The target is an SRPBCC family protein from Actinomycetes.

Target sequence: MRKKLITEVSGVVAAPVDRVWRALLDDRPRYEMKTELGEHTVAYQGGWWYRGEWAVVADPEGTRVIHRVYDVAERLSWAVTLVNKFFHGFDEQTRRSFAEGLARIGERLGCAARLT

Starting nanobody, numbered sequentially along the chain: QVQLVESGGGLVQAGGSLRLSCAASGFTLSNAITAWYRQAPGKEREWVAAINVGNGATRYADSVKGRFTISRDNAKNTVYLQMNSLKPEDTAVYYCNVLRAGGGLPPEYYWGQGTQVTVSA

Predicted complex (target, then binder):
């Protein structure tokens, strides 16, 4: 399966990795979407194009949360400019949504959360 | 409270036209990627067309390019699929799908219940 990176966002939550990871998993709704769960990683894949990957790792200020969105459509051989034109604006939407998610986790854990 | 409702399906003769609608309630389509899929009996569900409602860009599967047009009406929070020059192989249940970047782990990802399109010779 070929994949093309659409956007990458990250942030830091001032809490231990295991607590942040559990909070992320507890924030998970149940959609009809293929899920690949690993050690401090999860990927969701659905529709004709979407793959979203999440990972958490230790950070000096707590836990770094990393989210990557990929286009996995079988038409990845199309010119990069055509793919970029279709997804224009999705990166800003992803960053805003990610910031809201981090803030919600920070509130639940009683700690600071920030974009990086 | 989130709902996607497809309508506009029916029985039509080959060469005819139909317009499908996908109306959203409980959220705004204006920042979503909306797509039409279809599933014929005994076949896997396949992607047909998509629109990035935010910027208006569209994509089509090769099998429908030139015959189908996806469009949006933001005032009605609705996406349409205009299907022209219909063929018997277009017979399927047509589904609307929305993907929107959400604040949680998976994106917001919604399906409608589907609308039947039957194209007869």
């Amino acid at each position: 399966m070929r994949k093309k990176l659409i956007t990458e966002v990250s942030g830091v939550v001032a809490a231990p990795v295991d607590r942040v990871w559990r909070a992320l998993l507890d924030d998970r709704p149940r959609y009809e979407m293929k899920t690949e769960l690993g050690e401090h990683t999860v990927a969701y894949q659905g529709g004709w194009w979407y793959r979203g990957e999440w990972a958490v790792v230790a950070d000096p200020e707590g836990t770094r949360v990393i989210h990557r969105v990929y286009d996995v459509a079988e038409r990845l051989s199309w010119a990069v400019t055509l793919v970029n034109k279709f997804f224009h604006g999705f990166d800003e939407q992803t960053r805003r949504s990610f910031a809201e998610g981090l803030a919600r986790i920070g509130e639940r854990l009683g700690c600071a959360a920030r974009l990086t | 409270q989130v709902q996607l409702v497809e309508s506009g399906g029916g029985l039509v003769q080959a060469g005819g036209s139909l317009r499908l609608s996908c109306a959203a309630s409980g959220f705004t389509l204006s920042n979503a990627i909306t797509a039409w899929y279809r599933q014929a009996p005994g076949k896997e569900r396949e992607w047909v067309a998509a629109i990035n409602v935010g910027n208006g860009a569209t994509r089509y599967a090769d099998s429908v390019k030139g015959r189908f047009t996806i469009s949006r009406d933001n005032a009605k929070n609705t996406v349409y699929l205009q299907m022209n020059s219909l063929k018997p192989e277009d017979t399927a249940v047509y589904y609307c799908n929305v993907l929107r970047a959400g604040g949680g782990l998976p994106p917001e990802y919604y399906w409608g219940q589907g609308t039947q399109v039957t194209v007869s010779a």

All structures and binding effects described here are computed, not measured.

Weaker or stronger: the binder with Ile33Gly/Gly102Asn?

Result: Far weaker, by prediction. In the binder's CDR1, Ile33 rests against an aromatic cluster of target Trp49, Phe86, Phe87 and Phe90, whereas glycine makes no lasting contact. Binder position 102, in CDR3, only grazes the target as either residue. Losing the hydrophobic side chain is the likelier cause, though the swaps are not tested separately. The starting nanobody remains the best design so far.

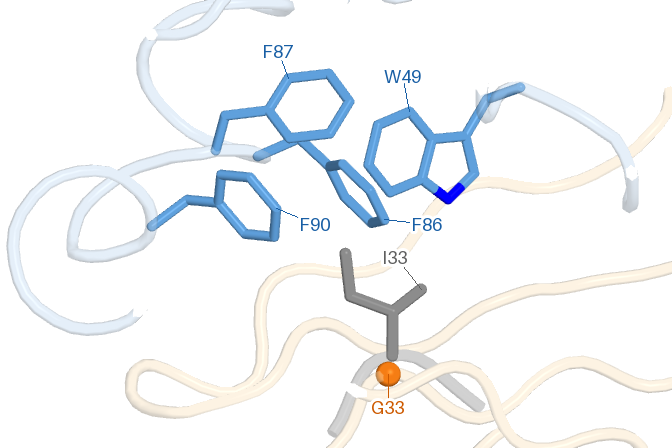
Ile33Gly beside target Trp49, Phe86, Phe87 and Phe90, with the old side chain in gray, the new in orange and target residues in blue. Only one of the repeated predictions is pictured each time, with dashes for its possible hydrogen bonds; the text goes by what most predictions agree on, which may be fewer bonds.

Could Gly102Leu give the binder a tighter hold on the target?

Result: No, the predicted hold stays similar. The glycine only brushes target Ser97, while leucine reaches target Trp49, Tyr50 and Phe90 and hydrogen-bonds through its backbone to His67. However, binder Ile33 and Ala101 lose contacts with the same aromatic cluster, so the candidate may simply trade one set of contacts for another. Gly102 stays.

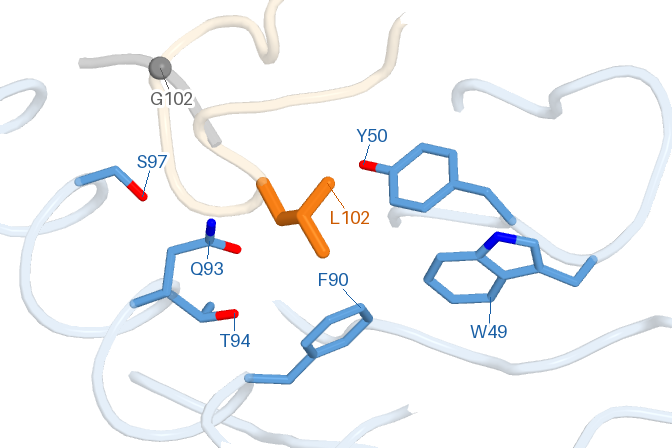
Gly102Leu near target Trp49, Tyr50 and Phe90, with the old binder overlaid on the new pose.

What is the effect of Ala35Thr/Gly104Arg on binding?

Result: Positive, in the model. In CDR1, Ala35 hardly reaches target Trp48, but threonine lies against it and hydrogen-bonds to it. In CDR3, arginine replaces a barely engaged glycine, forming a salt bridge with target Asp27 and a hydrogen bond to its backbone, despite lying near the target's own positively charged Arg104. Either swap could account for the gain, and both are carried forward.

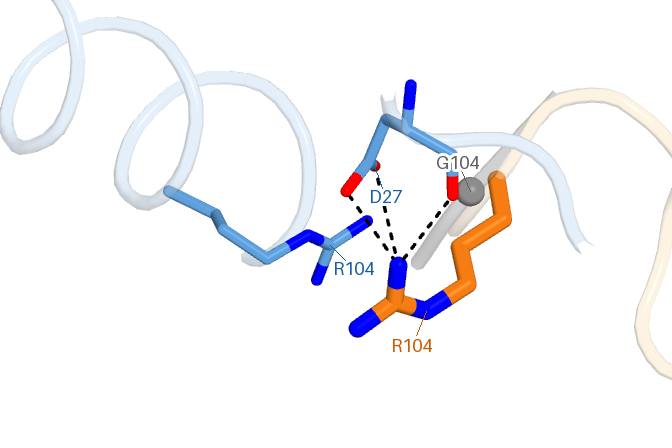
Binder swap Gly104Arg with target Asp27 and Arg104.

How does the Ser30Asn candidate bind compared with the best design so far?

Result: It is predicted to bind about as well. Ser30, in CDR1, only skims target Gln93, and asparagine finds no steady partner. The position seems too peripheral for this swap to matter, and serine is kept.

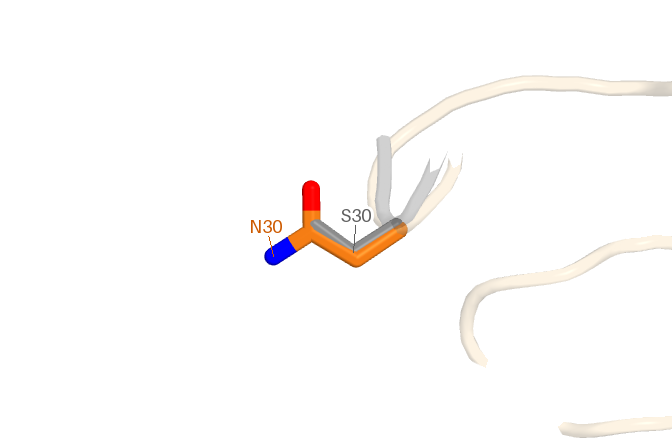
Ser30Asn, with no target residue near enough to be drawn.

Is Pro107Phe a gain-of-affinity swap?

Result: No, it reduces predicted affinity. Pro107 in CDR3 sits against target Met33 and Tyr50. Phenylalanine keeps these contacts and adds packing with target Tyr31 and Tyr44, but binder Thr35, Tyr37 and Asn55 lose hydrogen bonds to target Trp48 or Phe86. The larger ring may shift the binder at the expense of other parts of the interface. Proline stays.

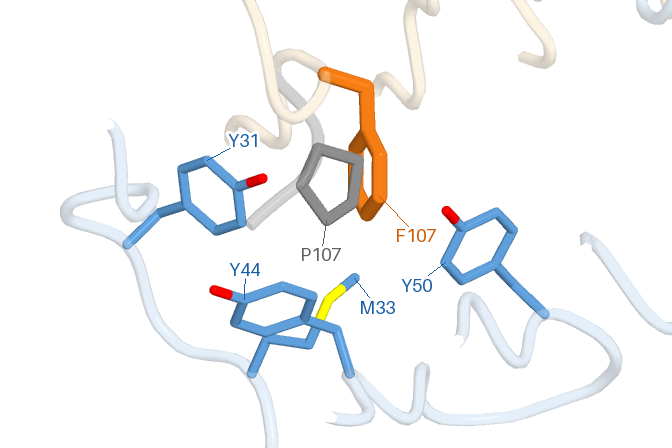
Pro107Phe among target Tyr31, Met33, Tyr44 and Tyr50.

Weaker or stronger: the binder with Ala57Ser?

Result: Neither, as predicted binding is about the same. Alanine and serine at this CDR2 position both lean on target Phe86, and the added hydroxyl gains no hydrogen bond to the target. The swap is not kept.

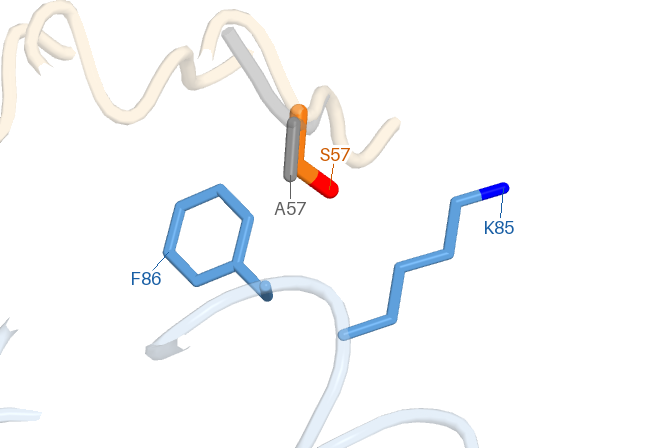
Ala57Ser next to target Lys85 and Phe86.

Could Thr35Val give the binder a tighter hold?

Result: No, the modelled hold is looser. Valine has nearly the shape of threonine and still touches target Trp48, but with a methyl in place of the hydroxyl it cannot make the hydrogen bond. This close comparison suggests that the bond matters beyond simply filling the space. Thr35 is retained.

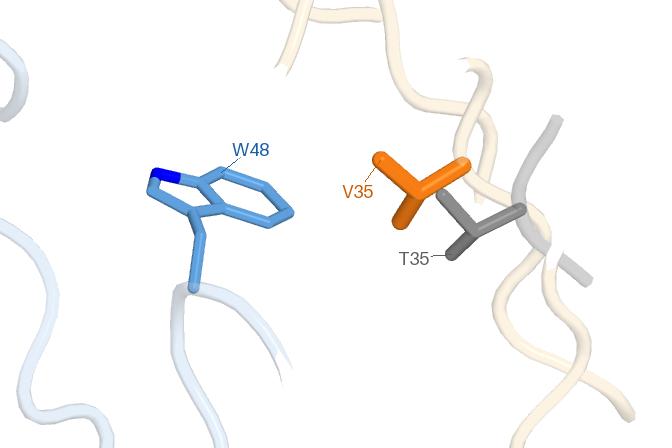
Thr35Val beside target Trp48.

What is the effect of Ala101Tyr on binding?

Result: Positive, by prediction. Ala101 in CDR3 contacts only target Phe90. Tyrosine extends that packing to target Tyr50, His67, Thr94 and Ser97, and hydrogen-bonds to Tyr50 and His67. A ring with a polar tip appears well suited to a site that mixes aromatic surfaces with hydrogen-bonding groups. Tyr101 joins Thr35 and Arg104 in the best design so far.

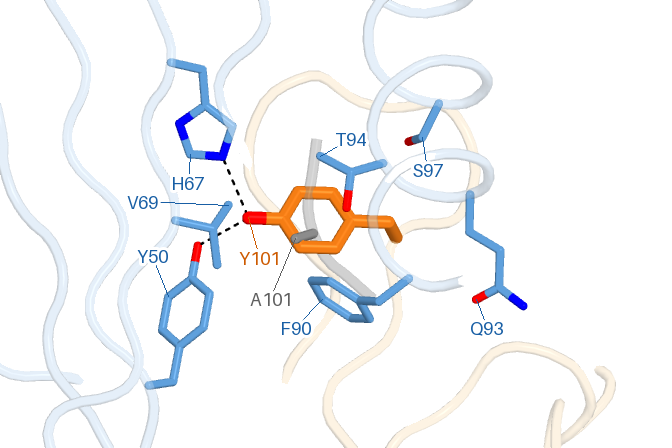
Ala101Tyr among target Tyr50, His67, Phe90, Thr94 and Ser97.

How does the Arg104Gly candidate bind compared with the best design so far?

Result: It is predicted to bind more weakly. Returning binder position 104 to glycine preserves the backbone hydrogen bond to target Ser97 but removes the salt bridge with target Asp27. Binder Leu105 also loses its backbone bond to that aspartate. This reversal isolates the arginine and suggests that its attraction to Asp27 outweighs any repulsion from target Arg104. Arginine stays.

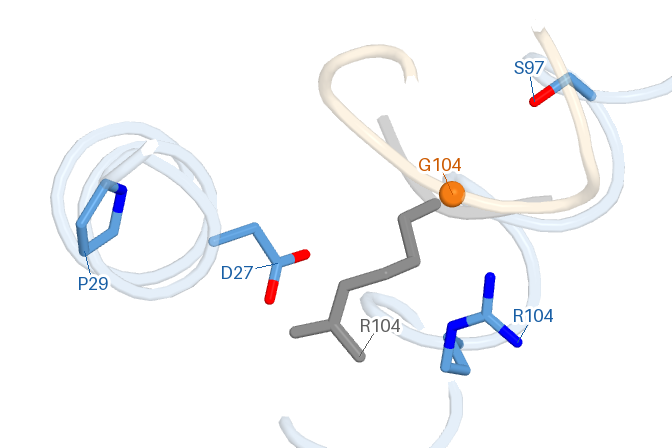
Binder swap Arg104Gly with target Asp27, Pro29, Ser97 and Arg104.

Is Tyr101Leu/Gly103Tyr a gain-of-affinity pair of swaps?

Result: No, predicted affinity falls sharply. Leucine keeps contact with target Phe90 and Thr94 but gives up the hydrogen bonds to Tyr50 and His67. At binder position 103, tyrosine lies along target Glu100, Gly101 and Arg104 and bonds to the arginine, but the glycine's backbone bonds to target Ser97 and Gly101 disappear. Either loss could be responsible, and neither swap is kept.

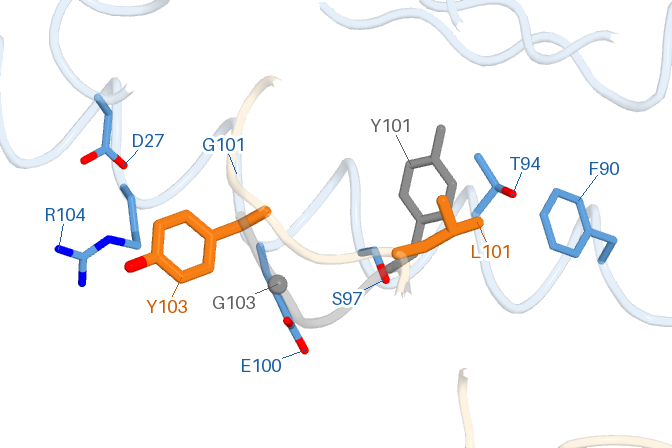
Binder swaps Tyr101Leu/Gly103Tyr with target Phe90, Thr94, Ser97, Glu100, Gly101 and Arg104.

Weaker or stronger: the binder with Tyr101Glu?

Result: Neither, with little change in computed binding. Like tyrosine, glutamate hydrogen-bonds to target Tyr50 and His67 and lies against Phe90 and Thr94. Reaching those polar partners therefore seems more important than having an aromatic ring, which also fits the results with alanine and leucine. Tyr101 remains in place.

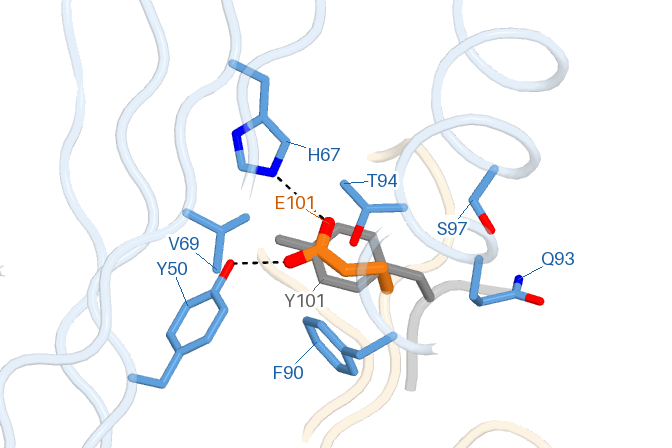
Tyr101Glu among target Tyr50, His67, Phe90 and Thr94.

Could Gly54Pro give the binder a tighter hold?

Result: No, a looser hold is predicted. Both residues at this CDR2 position merely graze target Gln93. Elsewhere, binder Asn31 loses its contact with Gln93, and binder Trp111 its hydrogen bond to target Glu32, while other contacts form. Proline may restrict a loop shape that glycine allows, but the local contacts do not explain the drop. Gly54 stays.

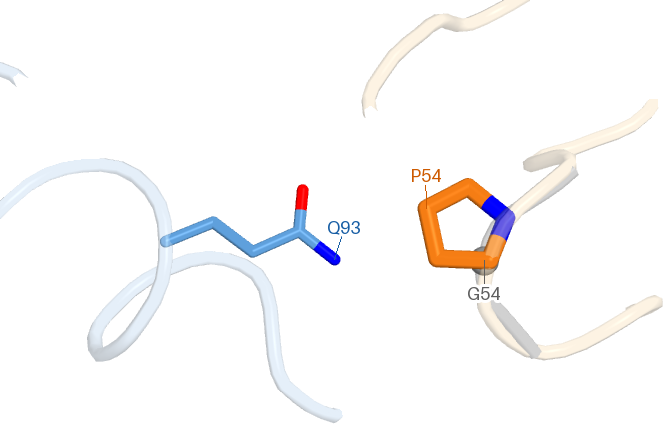
Gly54Pro near target Gln93.

What is the effect of Thr58Ile on binding?

Result: Negative, in the model. This CDR2 position has only a glancing contact with target Phe86 before and after, so it offers no direct explanation. Farther away, binder Leu105 and Trp111 lose hydrogen bonds to target Asp27 and Glu32, respectively, which may reflect an indirect effect. Threonine is kept.

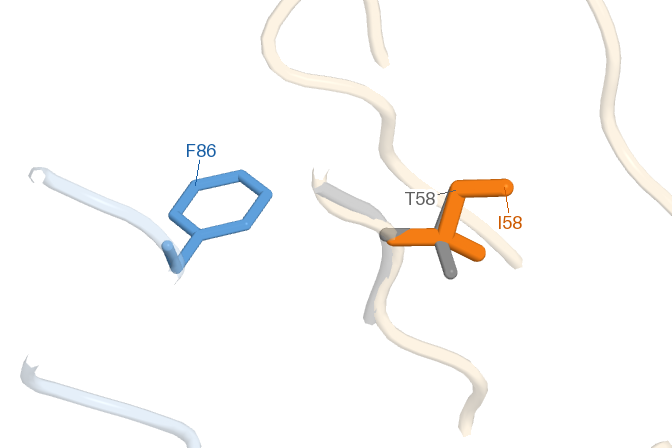
Thr58Ile near target Phe86.

How does the Ile33Gln candidate bind compared with the best design so far?

Result: It is expected to bind more weakly. Glutamine still meets target Trp49 and Phe86, and even hydrogen-bonds to Trp49, but it loses isoleucine's contact with Phe90. Binder Thr35 and Asn55 also lose hydrogen bonds. The aromatic cluster appears to prefer a branched hydrophobic side chain, consistent with the earlier glycine candidate. Ile33 stays.

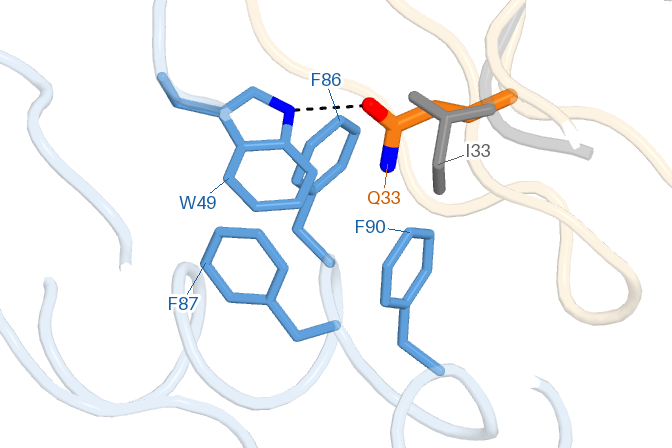
Ile33Gln beside target Trp49, Phe86, Phe87 and Phe90.

Is Gly54Gln a gain-of-affinity swap?

Result: No, predicted affinity is essentially unchanged. Glutamine turns a marginal contact with target Gln93 into packing and a hydrogen bond, perhaps worth little because water can satisfy the same groups. Since a side chain is tolerated here, proline's penalty more plausibly comes from its backbone constraints than from its size. Glycine is retained.

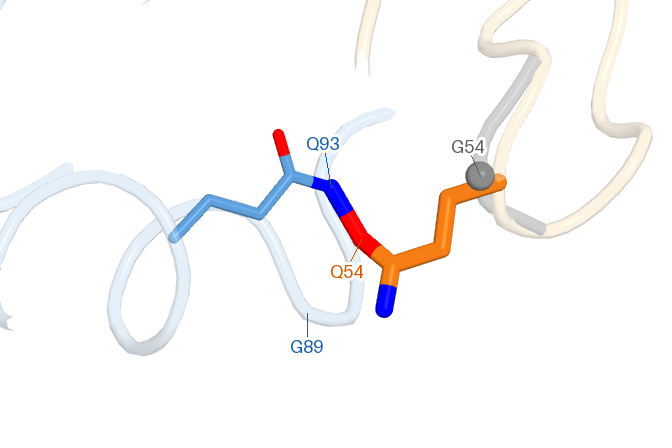
Gly54Gln near target Gly89 and Gln93.

Weaker or stronger: the binder with Leu105Tyr?

Result: Weaker, by prediction. Leu105 in CDR3 nestles among target Trp54, Phe98, Gly101, Leu102 and Ile105, a largely hydrophobic group. Tyrosine picks up packing with target Leu24 and Asp27 but loses Phe98, Leu102 and Ile105, and binder Arg104 loses its salt bridge. The longer, more polar side chain probably cannot settle where leucine does. Leucine stays.

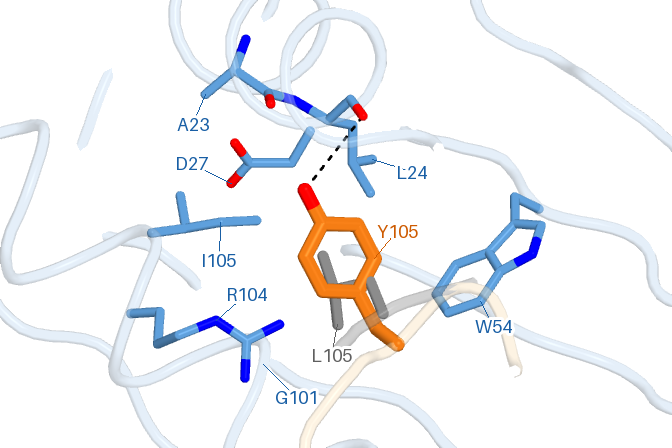
Binder swap Leu105Tyr with target Leu24, Asp27, Trp54, Gly101 and Ile105.

Could Pro106Tyr give the binder a tighter hold?

Result: Yes, the predicted hold is tighter. Pro106 in CDR3 lies along target Asp27, Arg28 and Pro29. Tyrosine preserves these contacts, adds target Tyr44 and Trp54, and hydrogen-bonds to the backbone of target Leu24. Its binder neighbors Leu105 and Pro107 also form new contacts with Trp54. The site seems to offer both aromatic partners for the ring and a backbone partner for the hydroxyl. Tyr106 is carried forward.

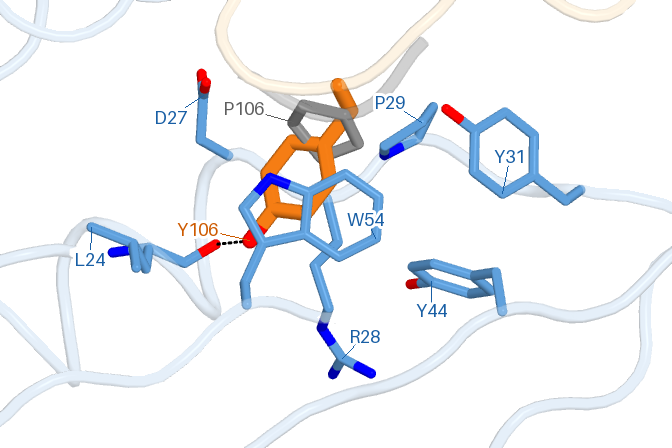
Pro106Tyr among target Leu24, Asp27, Arg28, Pro29, Tyr44 and Trp54.

What is the effect of Ala57Tyr/Tyr109Asn on binding?

Result: Neutral, as modelled. In CDR2, Tyr57 adds target Lys85 to alanine's contact with Phe86. In CDR3, Asn109 still touches target Tyr31 and Met33 but lacks tyrosine's hydrogen bond to the backbone of target Gly47. The swaps may offset each other, or each may matter little. Neither is kept.

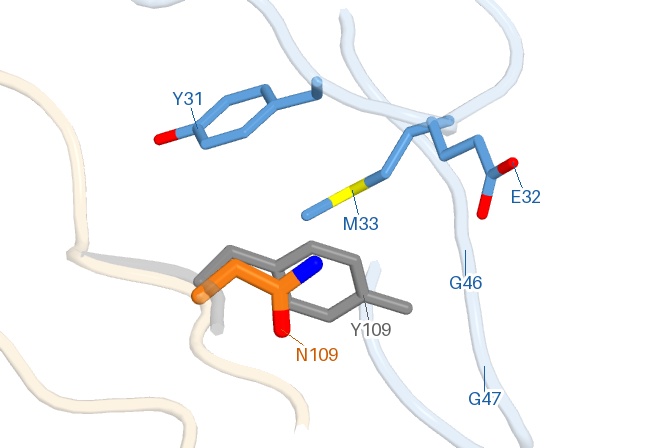
Tyr109Asn near target Tyr31, Met33 and Gly47.

The best design overall carries Ala35Thr/Ala101Tyr/Gly104Arg/Pro106Tyr. It is predicted to bind far better than the starting nanobody, and its interface is modelled with confidence.

Final sequence: QVQLVESGGGLVQAGGSLRLSCAASGFTLSNAITTWYRQAPGKEREWVAAINVGNGATRYADSVKGRFTISRDNAKNTVYLQMNSLKPEDTAVYYCNVLRYGGRLYPEYYWGQGTQVTVSA

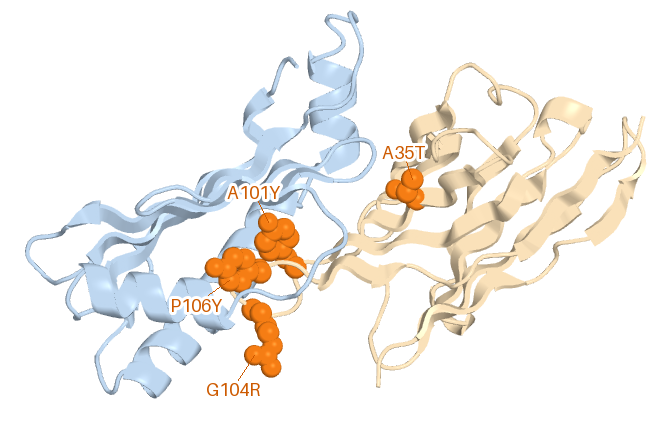
The final complex, with the target in pale blue, the binder in pale orange and side chains that differ from the start as orange spheres.

Against this target, the predictions favor covering aromatic surfaces while supplying well-placed hydrogen bonds. In CDR1, that means hydrophobic Ile33 against target Trp49, Phe86 and Phe90, and a small hydroxyl-bearing Thr35 against target Trp48. Binder Tyr37, Trp47, Asn52, Asn55 and Arg59 complete the contacts around this region, though they are not varied.

In CDR3, the predictions favor a long side chain with a polar tip at position 101, tyrosine or glutamate, to reach target Tyr50 and His67. They favor leucine at 105 near target Trp54 and Phe98, and tyrosine at 106 to reach target Tyr44, Trp54 and the Leu24 backbone. Arginine is preferred to glycine at 104, although its salt bridge with target Asp27 is not among the final model's contacts.

The swaps tried at binder positions 30, 57 and 102 bring no predicted gain. The models argue against glutamine at 33, valine at 35, proline at 54, isoleucine at 58, tyrosine at 105 and phenylalanine at 107, and most strongly against the pairs Ile33Gly/Gly102Asn and Tyr101Leu/Gly103Tyr. Extra bulk is favored where it finds matching partners and leaves the rest of the interface largely in place.